# Designing a minibinder against a Flavobacteriales GIY-YIG domain-containing protein

The surface this binder covers is a largely hydrophobic patch of helices and loops, bordered by charged side chains. It belongs to a GIY-YIG domain-containing protein from Flavobacteriales, and the sequence used may represent just one domain. All structures and effects on binding described here, however believable, are computed predictions and not measurements.

Target sequence: MDDYLVEFDDYKEFTVGEFIEILRRKKGRHLNDLKVKDLTYFNNQLITPGHGVYIFKEDDAIILVGKARNVSFTERIAKHLDIRPDAWFNRLMYVKSRQILGDNFKTTLDKTESFKEASLYAFEHYSLILINMENAKQIDQFESILRGTANPLNKYKTKTYSKNLVLKEI

Starting minibinder, 75 residues: MLSDEEFLEQVLEEAKDPHPARQLYLRLTVADRFGDGVDPEIREALEEVLSNPDDTAEEFRRKLREFKEFVVKRE

In silico complex, binder last:
């Protein structure tokens, strides 16, 4: 049931590399199975859950890394699922649409269909992991580290980090 | 900045698209907009809108119309 929730503090003694391998092997919550209550922790009541770093995965591949620092996971994940091409913060749909269109991406004027295809693909193939964290600076740093080491679609072009860094040192 | 009525009218229009990502997105945005409120009657009404993940787009839209009327009357 909690195959998509991770407490960052439980892994303080692990290196970044070790933690990435744990994340790659975790099932996560498949998007077809994702419900509102999975992003809002409640006991018969709706509550906005915590903060941290989230990842979208396809099998063992980390596809996209993001953070919910000043806003909740609920708000951030919702924005990623917006299939409108002009939406703000729908990076998951955008990066997948770019893959679908390939060389045609820059010359395609109406991307609406590719964003719909991206969402169908994501719902069929992607899963979600939420990494609960409380410290805002730690959230920023860890999100950057994952983008620089886990090879997601939103990786940094040139910035990298050591996989030997131990999580407690972040 | 949208009022609650304007926001819900926009969601109702967008909810006509039965695409699963659109449907999940809209439910999440409604939950985020109204879920942290202090009014227990709004929270109870919101739970009715969002409690059944198997609702069709039309069932969701019906519940959301009722929620909108409830919210607007309380202004």
């Amino acid at each position: 049931m909690d195959d998509y929730l991770v407490e960052f503090d439980d892994y303080k003694e692990f290196t970044v590399g070790e933690f990435i391998e744990i994340l790659r092997r975790k099932k996560g919550r498949h998007l077809n199975d994702l419900k509102v209550k999975d992003l809002t922790y409640f006991n018969n009541q709706l509550i906005t859950p915590g903060h941290g770093v989230y990842i979208f995965k396809e099998d063992d591949a980390i596809i996209l890394v993001g953070k919910a620092r000043n806003v909740s996971f609920t708000e951030r994940i919702a924005k990623h699922l917006d299939i409108r091409p002009d939406a703000w913060f729908n990076r998951l749909m955008y990066v997948k649409s770019r893959q679908i269109l390939g060389d045609n991406f820059k010359t395609t004027l109406d991307k609406t269909e590719s964003f719909k295809e991206a969402s169908l693909y994501a719902f069929e193939h992607y899963s979600l992991i939420l990494i609960n964290m409380e410290n805002a600076k730690q959230i920023d740093q860890f999100e950057s580290i994952l983008r620089g080491t886990a090879n997601p679609l939103n990786k940094y072009k040139t910035k990298t980090y050591s996989k030997n860094l131990v999580l407690k040192e972040i | 900045m949208l009022s609650d009525e304007e926001f819900l009218e926009q969601v109702l229009e967008e909810a006509k698209d039965p695409h699963p990502a659109r449907q999940l997105y809209l439910r999440l945005t409604v939950a985020d907009r109204f879920g942290d409120g202090v009014d227990p009657e709004i929270r109870e009404a919101l739970e009715e809108v969002l409690s059944n993940p198997d609702d069709t787009a039309e069932e969701f839209r019906r519940k959301l119309r009722e929620f909108k009327e409830f919210v607007v009357k309380r202004e």

The binder's second helix makes most of the starting contacts. Its Pro20, Ala21 and Leu24 gather around target Phe123, its Tyr25 hydrogen-bonds to target Asp82 and Arg84, and its Leu28 rests against target Val36, Leu39 and Ala78. From helix 1, binder Glu14 forms a salt bridge with target Arg84.

Every substitution is in the binder. Each design is made from, and compared with, the current lead, which at first is the starting sequence.

## Design 1: p.Leu28Ile and p.Glu47Tyr

What follows from an isoleucine in helix 2 and a tyrosine in helix 3?

Result: The design is a poorer predicted binder, with no reliable placement on the target. Leu28 normally meets the hydrophobic patch, whereas Glu47 only grazes target Asn44 and Gln45. Isoleucine branches closer to the backbone and may fit the patch less well, though the tyrosine could also contribute.

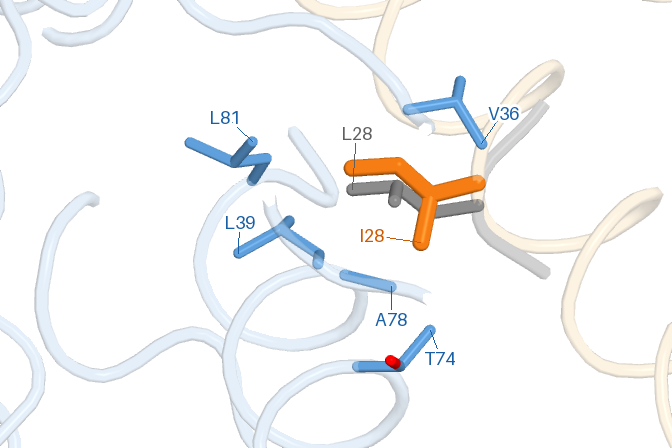
Binder p.Leu28Ile, with the old side chain in gray, the new one in orange, and target Val36, Leu39, Thr74, Ala78 and Leu81 in blue. Throughout, dashed lines are the polar contacts of just the one model drawn; the discussion ignores those that don't recur across predictions.

## Design 2: p.His19Phe, p.Tyr25Arg and p.Asp32Glu

How does the binder respond to substitutions in helix 2 and the loop before it?

Result: It becomes a better predicted binder, and all three substitutions pass into the current lead. Phe19 gives up histidine's hydrogen bond to target Ser119 and lies against Ile83, Lys116 and Leu120, whose carbon-rich side chains suit a nonpolar ring. Arg25 keeps tyrosine's packing with target Ala78, Leu81 and Asp82, but loses its hydrogen bonds and brings a positive charge near Arg84. Glu32 remains beside the like-charged target Glu75, and binder Glu14 loses its salt bridge. The new loop packing may outweigh these costs, but no substitution is tested alone.

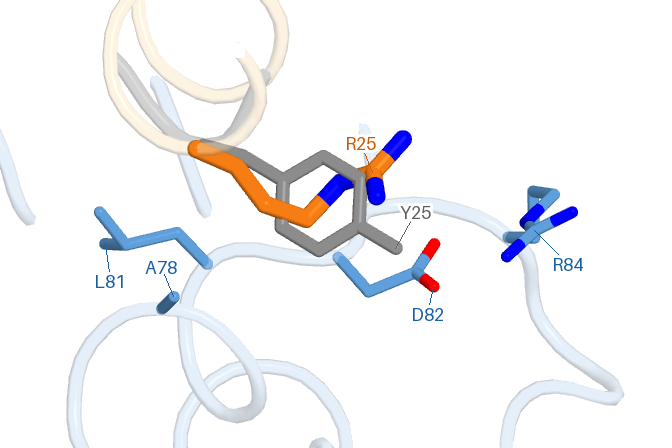
Binder p.Tyr25Arg beside target Ala78, Leu81, Asp82 and Arg84.

## Design 3: p.Ala21Leu and p.Arg25Asn

What if one side chain in helix 2 grows while another shrinks?

Result: This pair gives a much poorer predicted binder that cannot be placed with confidence. Leucine may crowd the spot where Ala21 meets target Phe123, and asparagine may be too short to replace Arg25 across target Ala78, Leu81 and Asp82.

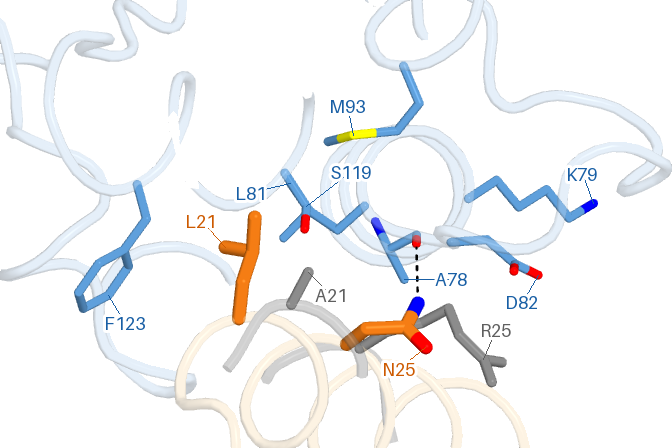
Binder p.Arg25Asn and p.Ala21Leu, with target residues including Leu81, Asp82 and Phe123.

## Design 4: p.Pro20Ile, p.Ala21Asn and p.Ala31Met

How do larger side chains fare at three compact positions in helix 2?

Result: The design is a far poorer predicted binder, and its bound arrangement is uncertain. In the current lead, Pro20 and Ala21 touch target Phe123, while Ala31 skims Val36 and Thr40. Losing proline at the start of the helix, or pressing a polar amide against the aromatic ring, could be responsible.

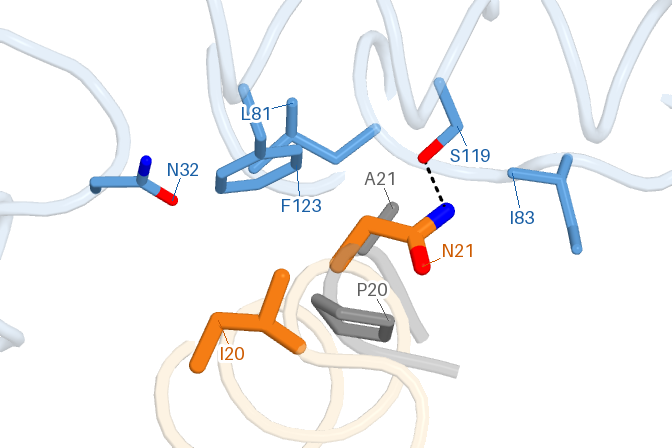
Binder p.Ala21Asn and p.Pro20Ile near target Leu81, Ile83, Ser119 and Phe123.

## Design 5: p.Phe19His and p.Arg25Val

What happens when histidine returns to the loop and valine enters helix 2?

Result: A much poorer predicted binder emerges, without a dependable model of the complex. The substitutions remove the phenyl ring beside target Ile83 and Leu120 and the long side chain over Leu81 and Asp82. Since the starting design docks with His19, the short, branched valine is the likelier cause.

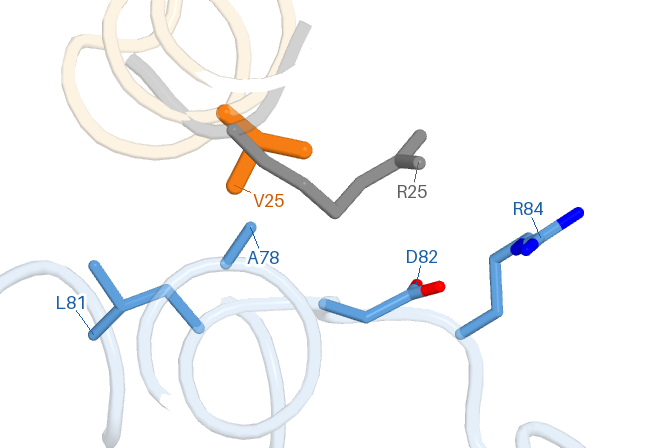
Binder p.Arg25Val with target Ala78, Leu81, Asp82 and Arg84.

## Design 6: p.Arg27Leu and p.Arg43Tyr

What comes of replacing an arginine in each of helices 2 and 3?

Result: The variant is a far poorer predicted binder and finds no convincing position on the target. Arg27 leans on target Val36 in the current lead, while Arg43 has no lasting partner. These contacts do little to explain so large a loss.

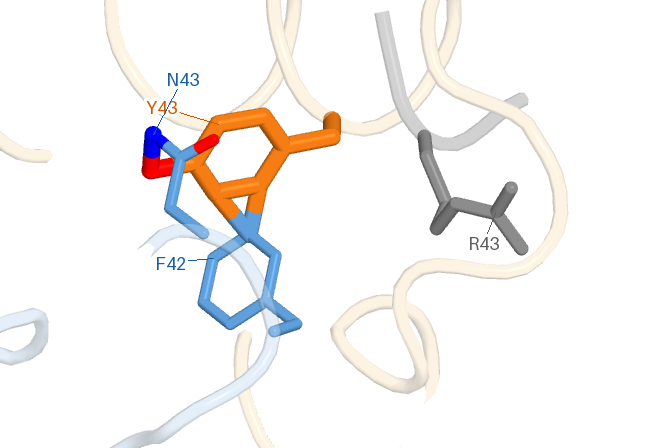
Binder p.Arg43Tyr near target Phe42 and Asn43.

## Design 7: p.Arg22Lys and p.Arg27Met

How do lysine and methionine compare with two arginines in helix 2?

Result: Together they make a poorer predicted binder. Arg22 lightly touches target Leu81, Ile83 and Arg84, whereas Lys22 grazes only Leu81. Met27 makes less contact with target Val36 than arginine does, which may matter even though binder Leu50 now settles against that valine.

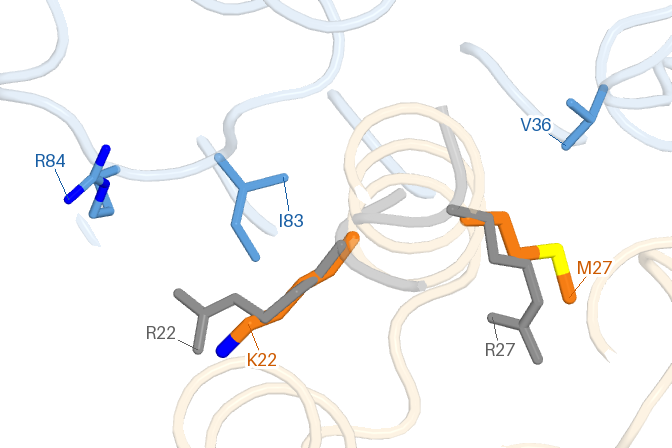
Binder p.Arg22Lys and p.Arg27Met with target Val36, Ile83 and Arg84.

## Design 8: p.Phe19Tyr, p.Arg27Pro and p.Leu28Glu

What is the effect of tyrosine in the loop with proline and glutamate in helix 2?

Result: This is a much poorer predicted binder, with no trustworthy docked structure. Glutamate puts a charge where Leu28 meets target Val36, Leu39, Thr74 and Ala78, and proline in place of Arg27 probably distorts the helix. Either could outweigh the hydroxyl added at position 19.

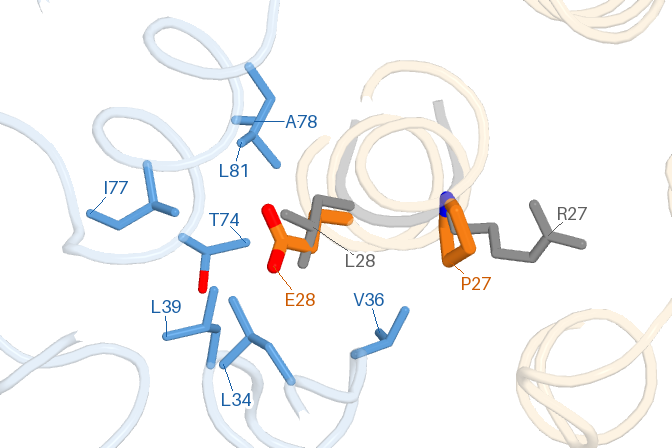
Binder p.Leu28Glu and p.Arg27Pro, overlaid on the current lead's pose, near target Val36, Leu39, Thr74 and Ala78.

## Design 9: p.Phe19Glu and p.Ala21Val

Where do an acidic loop residue and a valine early in helix 2 leave the design?

Result: They leave it a poorer predicted binder. Glu19 only brushes target Ser119 and Leu120, giving up phenylalanine's packing. Val21 reaches target Leu81 and Ser119 as well as Phe123, but binder Leu24 loses target Phe123 and binder Arg25 loses target Ala78. The extra bulk may nudge the helix out of position.

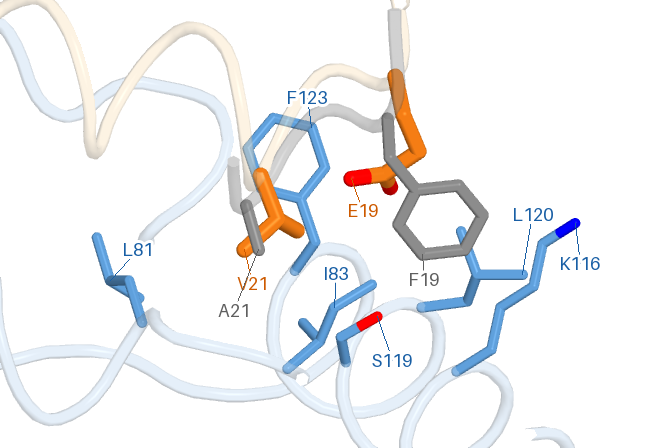
Binder p.Ala21Val and p.Phe19Glu with target residues including Leu81, Ser119, Leu120 and Phe123.

## Design 10: p.Glu9Asp, p.Leu50Ile and p.Pro53Thr

What do substitutions in helix 1, helix 3 and the following loop do?

Result: Predicted binding is about the same, so none is kept. Ile50 sits more closely against target Val36 than leucine does, and Thr53 adds a hydrogen bond to the existing contact with target Lys35. Position 9 stays off the interface. Extra contacts evidently need not add up to a gain.

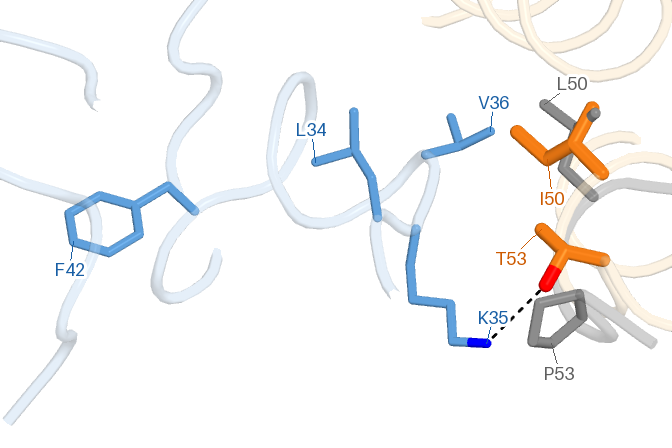
Binder p.Pro53Thr and p.Leu50Ile beside target Leu34, Lys35, Val36 and Phe42.

## Design 11: p.Phe19His and p.Glu32Asn

How does histidine in the loop combine with a neutral amide in helix 2?

Result: The combination is a poorer predicted binder. Asn32 replaces the like-charge pairing with target Glu75 by a hydrogen bond. His19 bonds to target Ser119 and still touches Ile83, but loses Lys116 and Leu120. The new hydrogen bonds, which must compete with water, may not repay the lost packing.

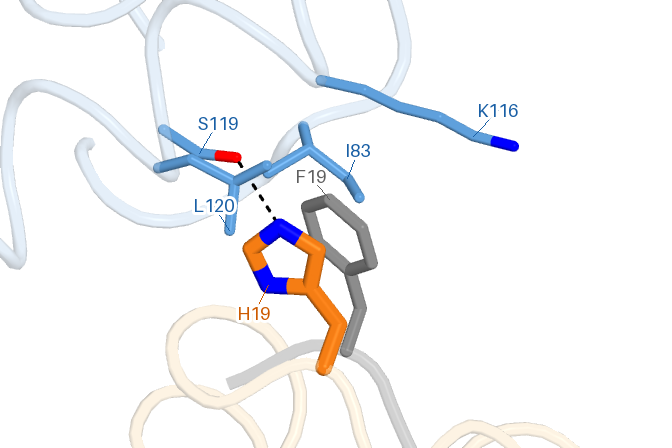
Binder p.Phe19His with target Ile83, Lys116, Ser119 and Leu120.

## Design 12: p.Arg25Leu, p.Leu28Val and p.Leu50Ser

What if three side chains in helices 2 and 3 are shortened?

Result: The outcome is a far poorer predicted binder whose placement is unresolved. Valine probably underfills Leu28's site by target Val36 and Leu39, and Leu25 lacks arginine's reach and charge beside target Asp82. Leu50 has only a light contact with target Val36 to lose.

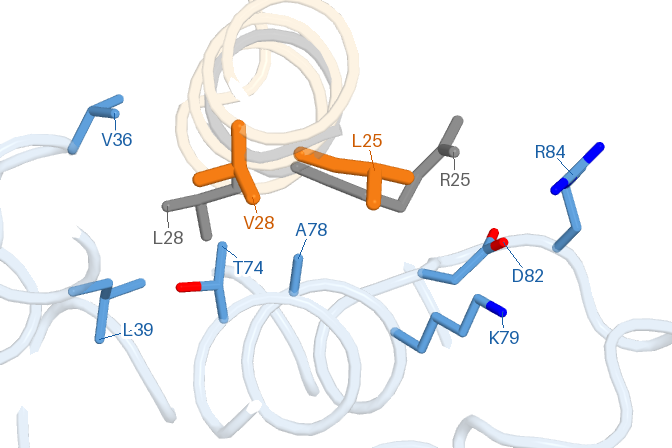
Binder p.Leu28Val and p.Arg25Leu with target residues including Val36, Leu39, Ala78 and Asp82.

## Design 13: p.Arg22Thr and p.Thr29Ile

What do a new threonine and an isoleucine bring to helix 2?

Result: They yield a much better predicted binder, which becomes the current lead. Both positions touch the target only lightly before and after, with Thr22 near target Leu81 and Ile83, and Ile29 near target Ala78. Elsewhere, binder Glu14 regains its salt bridge with target Arg84 and binder Arg25 forms one with target Asp82, while binder Glu32 eases away from target Glu75. Removing Arg22 from beside target Arg84 may relieve a crowding of positive charge and let these pairs form, although Ile29 could share the credit.

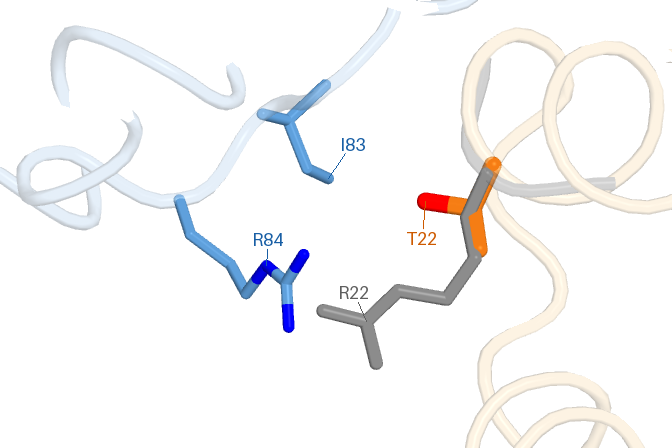
Binder p.Arg22Thr beside target Ile83 and Arg84.

## Design 14: p.Leu24Ile, p.Arg25Val and p.Ala31Tyr

How does helix 2 respond to two beta-branched residues and an aromatic one?

Result: The design is a much poorer predicted binder, lacking a credible binding mode. Isoleucine reshapes the side chain that fits among target Leu34, Leu81 and Phe123, and valine cannot keep the salt bridge to target Asp82. Tyrosine adds bulk near target Val36 and Thr40. Any of these could contribute.

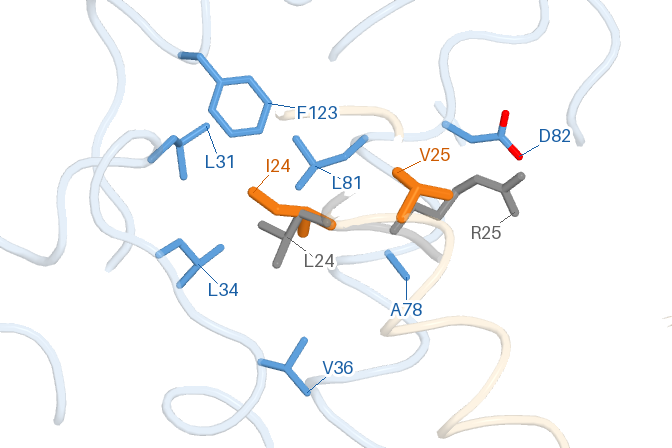
Binder p.Leu24Ile and p.Arg25Val with target residues including Leu34, Leu81, Asp82 and Phe123.

## Design 15: p.Arg25Lys and p.Glu44Thr

What changes with lysine in helix 2 and threonine in helix 3?

Result: The variant is neither a better nor a poorer predicted binder, and the current lead stays. Lys25 preserves arginine's packing and its salt bridge with target Asp82, suggesting that either long, positive side chain serves. Position 44 makes no steady contact in either form, and binder Glu14 moves near the like-charged target Asp82.

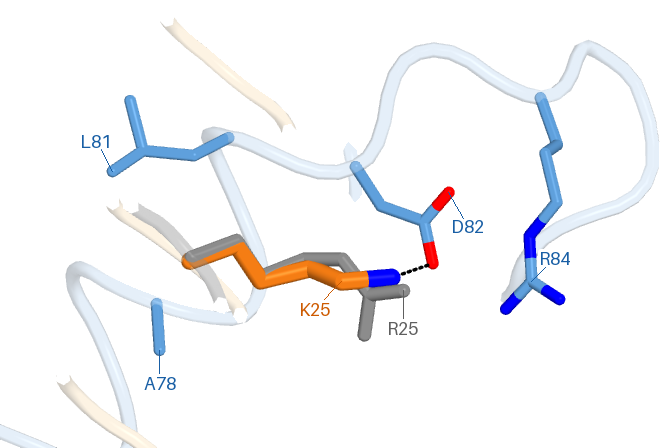
Binder p.Arg25Lys against target Ala78, Leu81, Asp82 and Arg84.

## Design 16: p.Phe19Ser and p.Glu47Asn

How do small polar residues fare in the loop and helix 3?

Result: They give a comparable predicted binder and are not carried forward. Ser19 loses the ring's packing and merely grazes target Ile83. Asn47 keeps glutamate's contact with target Phe42 and adds a hydrogen bond to Asn43. The effects may cancel, or Phe19 may matter less than its contacts suggest.

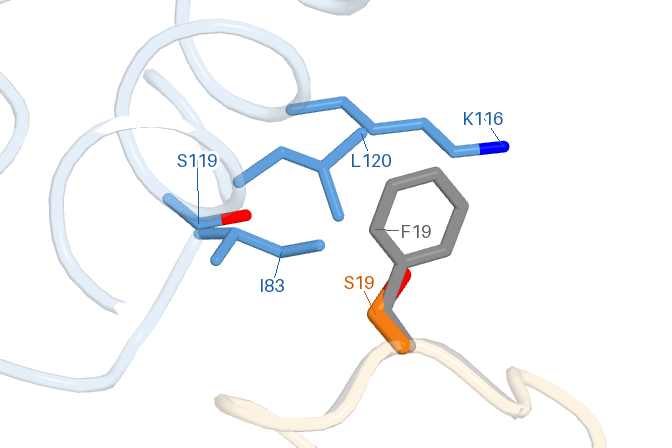
Binder p.Phe19Ser near target Ile83, Lys116, Ser119 and Leu120.

## Design 17: p.Leu28Gln, p.Glu32Asn and p.Arg43His

What follows from two amides in helix 2 and a histidine in helix 3?

Result: A far poorer predicted binder results, with no secure placement. Glutamine brings a polar group into Leu28's mostly hydrophobic site. That seems the likeliest cause, since Design 11 still docks with Asn32 and Arg43 scarcely reaches target Asn44. Replacing Glu32, which now hydrogen-bonds to target Ser72, may add to the loss.

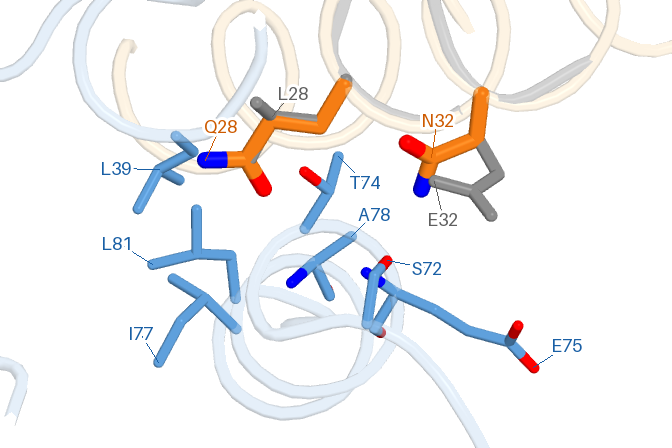
Binder p.Leu28Gln and p.Glu32Asn, overlaid on the current lead's pose, near target Leu39, Ser72, Glu75 and Ala78.

## Design 18: p.Glu48Arg and p.Ser51Asp

What happens when the charges on helix 3 are rearranged?

Result: The design is a better predicted binder and takes over as the current lead. Neither position has a steady target contact before or after, though binder Glu32 again rests against target Glu75. The contacts do not explain the gain. One possibility is that the new opposite charges, about a turn apart, steady the helix.

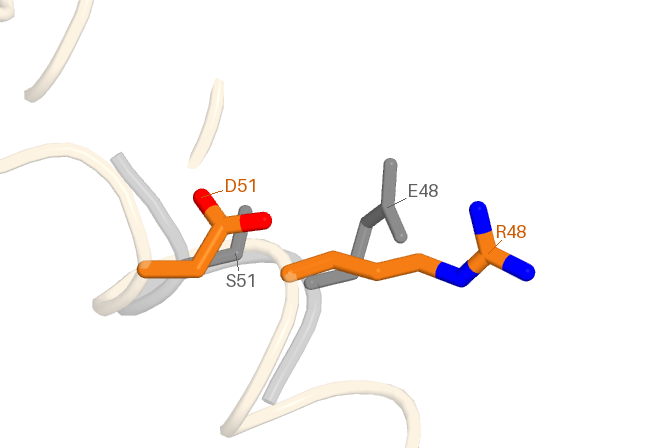
Binder p.Glu48Arg and p.Ser51Asp, with no target residue close enough to be drawn.

## The final design

Design 18 is the best overall, a much better predicted binder than the start, with a confidently modelled interface. It carries p.His19Phe, p.Arg22Thr, p.Tyr25Arg, p.Thr29Ile, p.Asp32Glu, p.Glu48Arg and p.Ser51Asp.

Final sequence: MLSDEEFLEQVLEEAKDPFPATQLRLRLIVAERFGDGVDPEIREALERVLDNPDDTAEEFRRKLREFKEFVVKRE

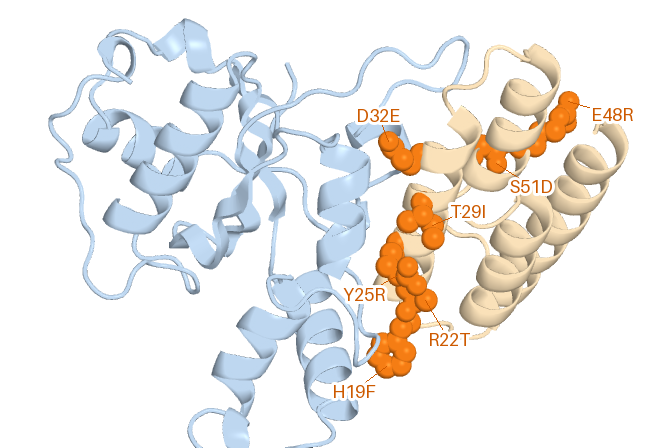
The whole final complex, with the target in pale blue, the binder in pale orange, and side chains that differ from the start as orange spheres.

## What this target wants from a binder

The predictions favor an interface carried by helix 2, although every design combines substitutions, so preferences at single positions are inferences. Compact Pro20 and Ala21 sit against target Phe123, Leu24 meets target Leu34, Leu81 and Phe123, and Leu28 covers the patch around target Val36, Leu39 and Ala78. Binder Arg27 flanks this core at target Val36.

At the charged border, the models favor arginine or lysine at binder position 25 to pair with target Asp82, and binder Glu14 to pair with target Arg84. The two salt bridges appear together once Thr22 and Ile29 are present. Binder Phe19 offers nonpolar packing but is replaceable in at least one combination, and the Arg48 and Asp51 pair helps without steady target contact.

The predictions argue against polar or beta-branched residues at binder position 28, extra bulk at 21, shorter uncharged side chains at 25, and replacing Arg27. They also give no support for trading hydrophobic packing for hydrogen bonds at the rim as a route to a better predicted binder.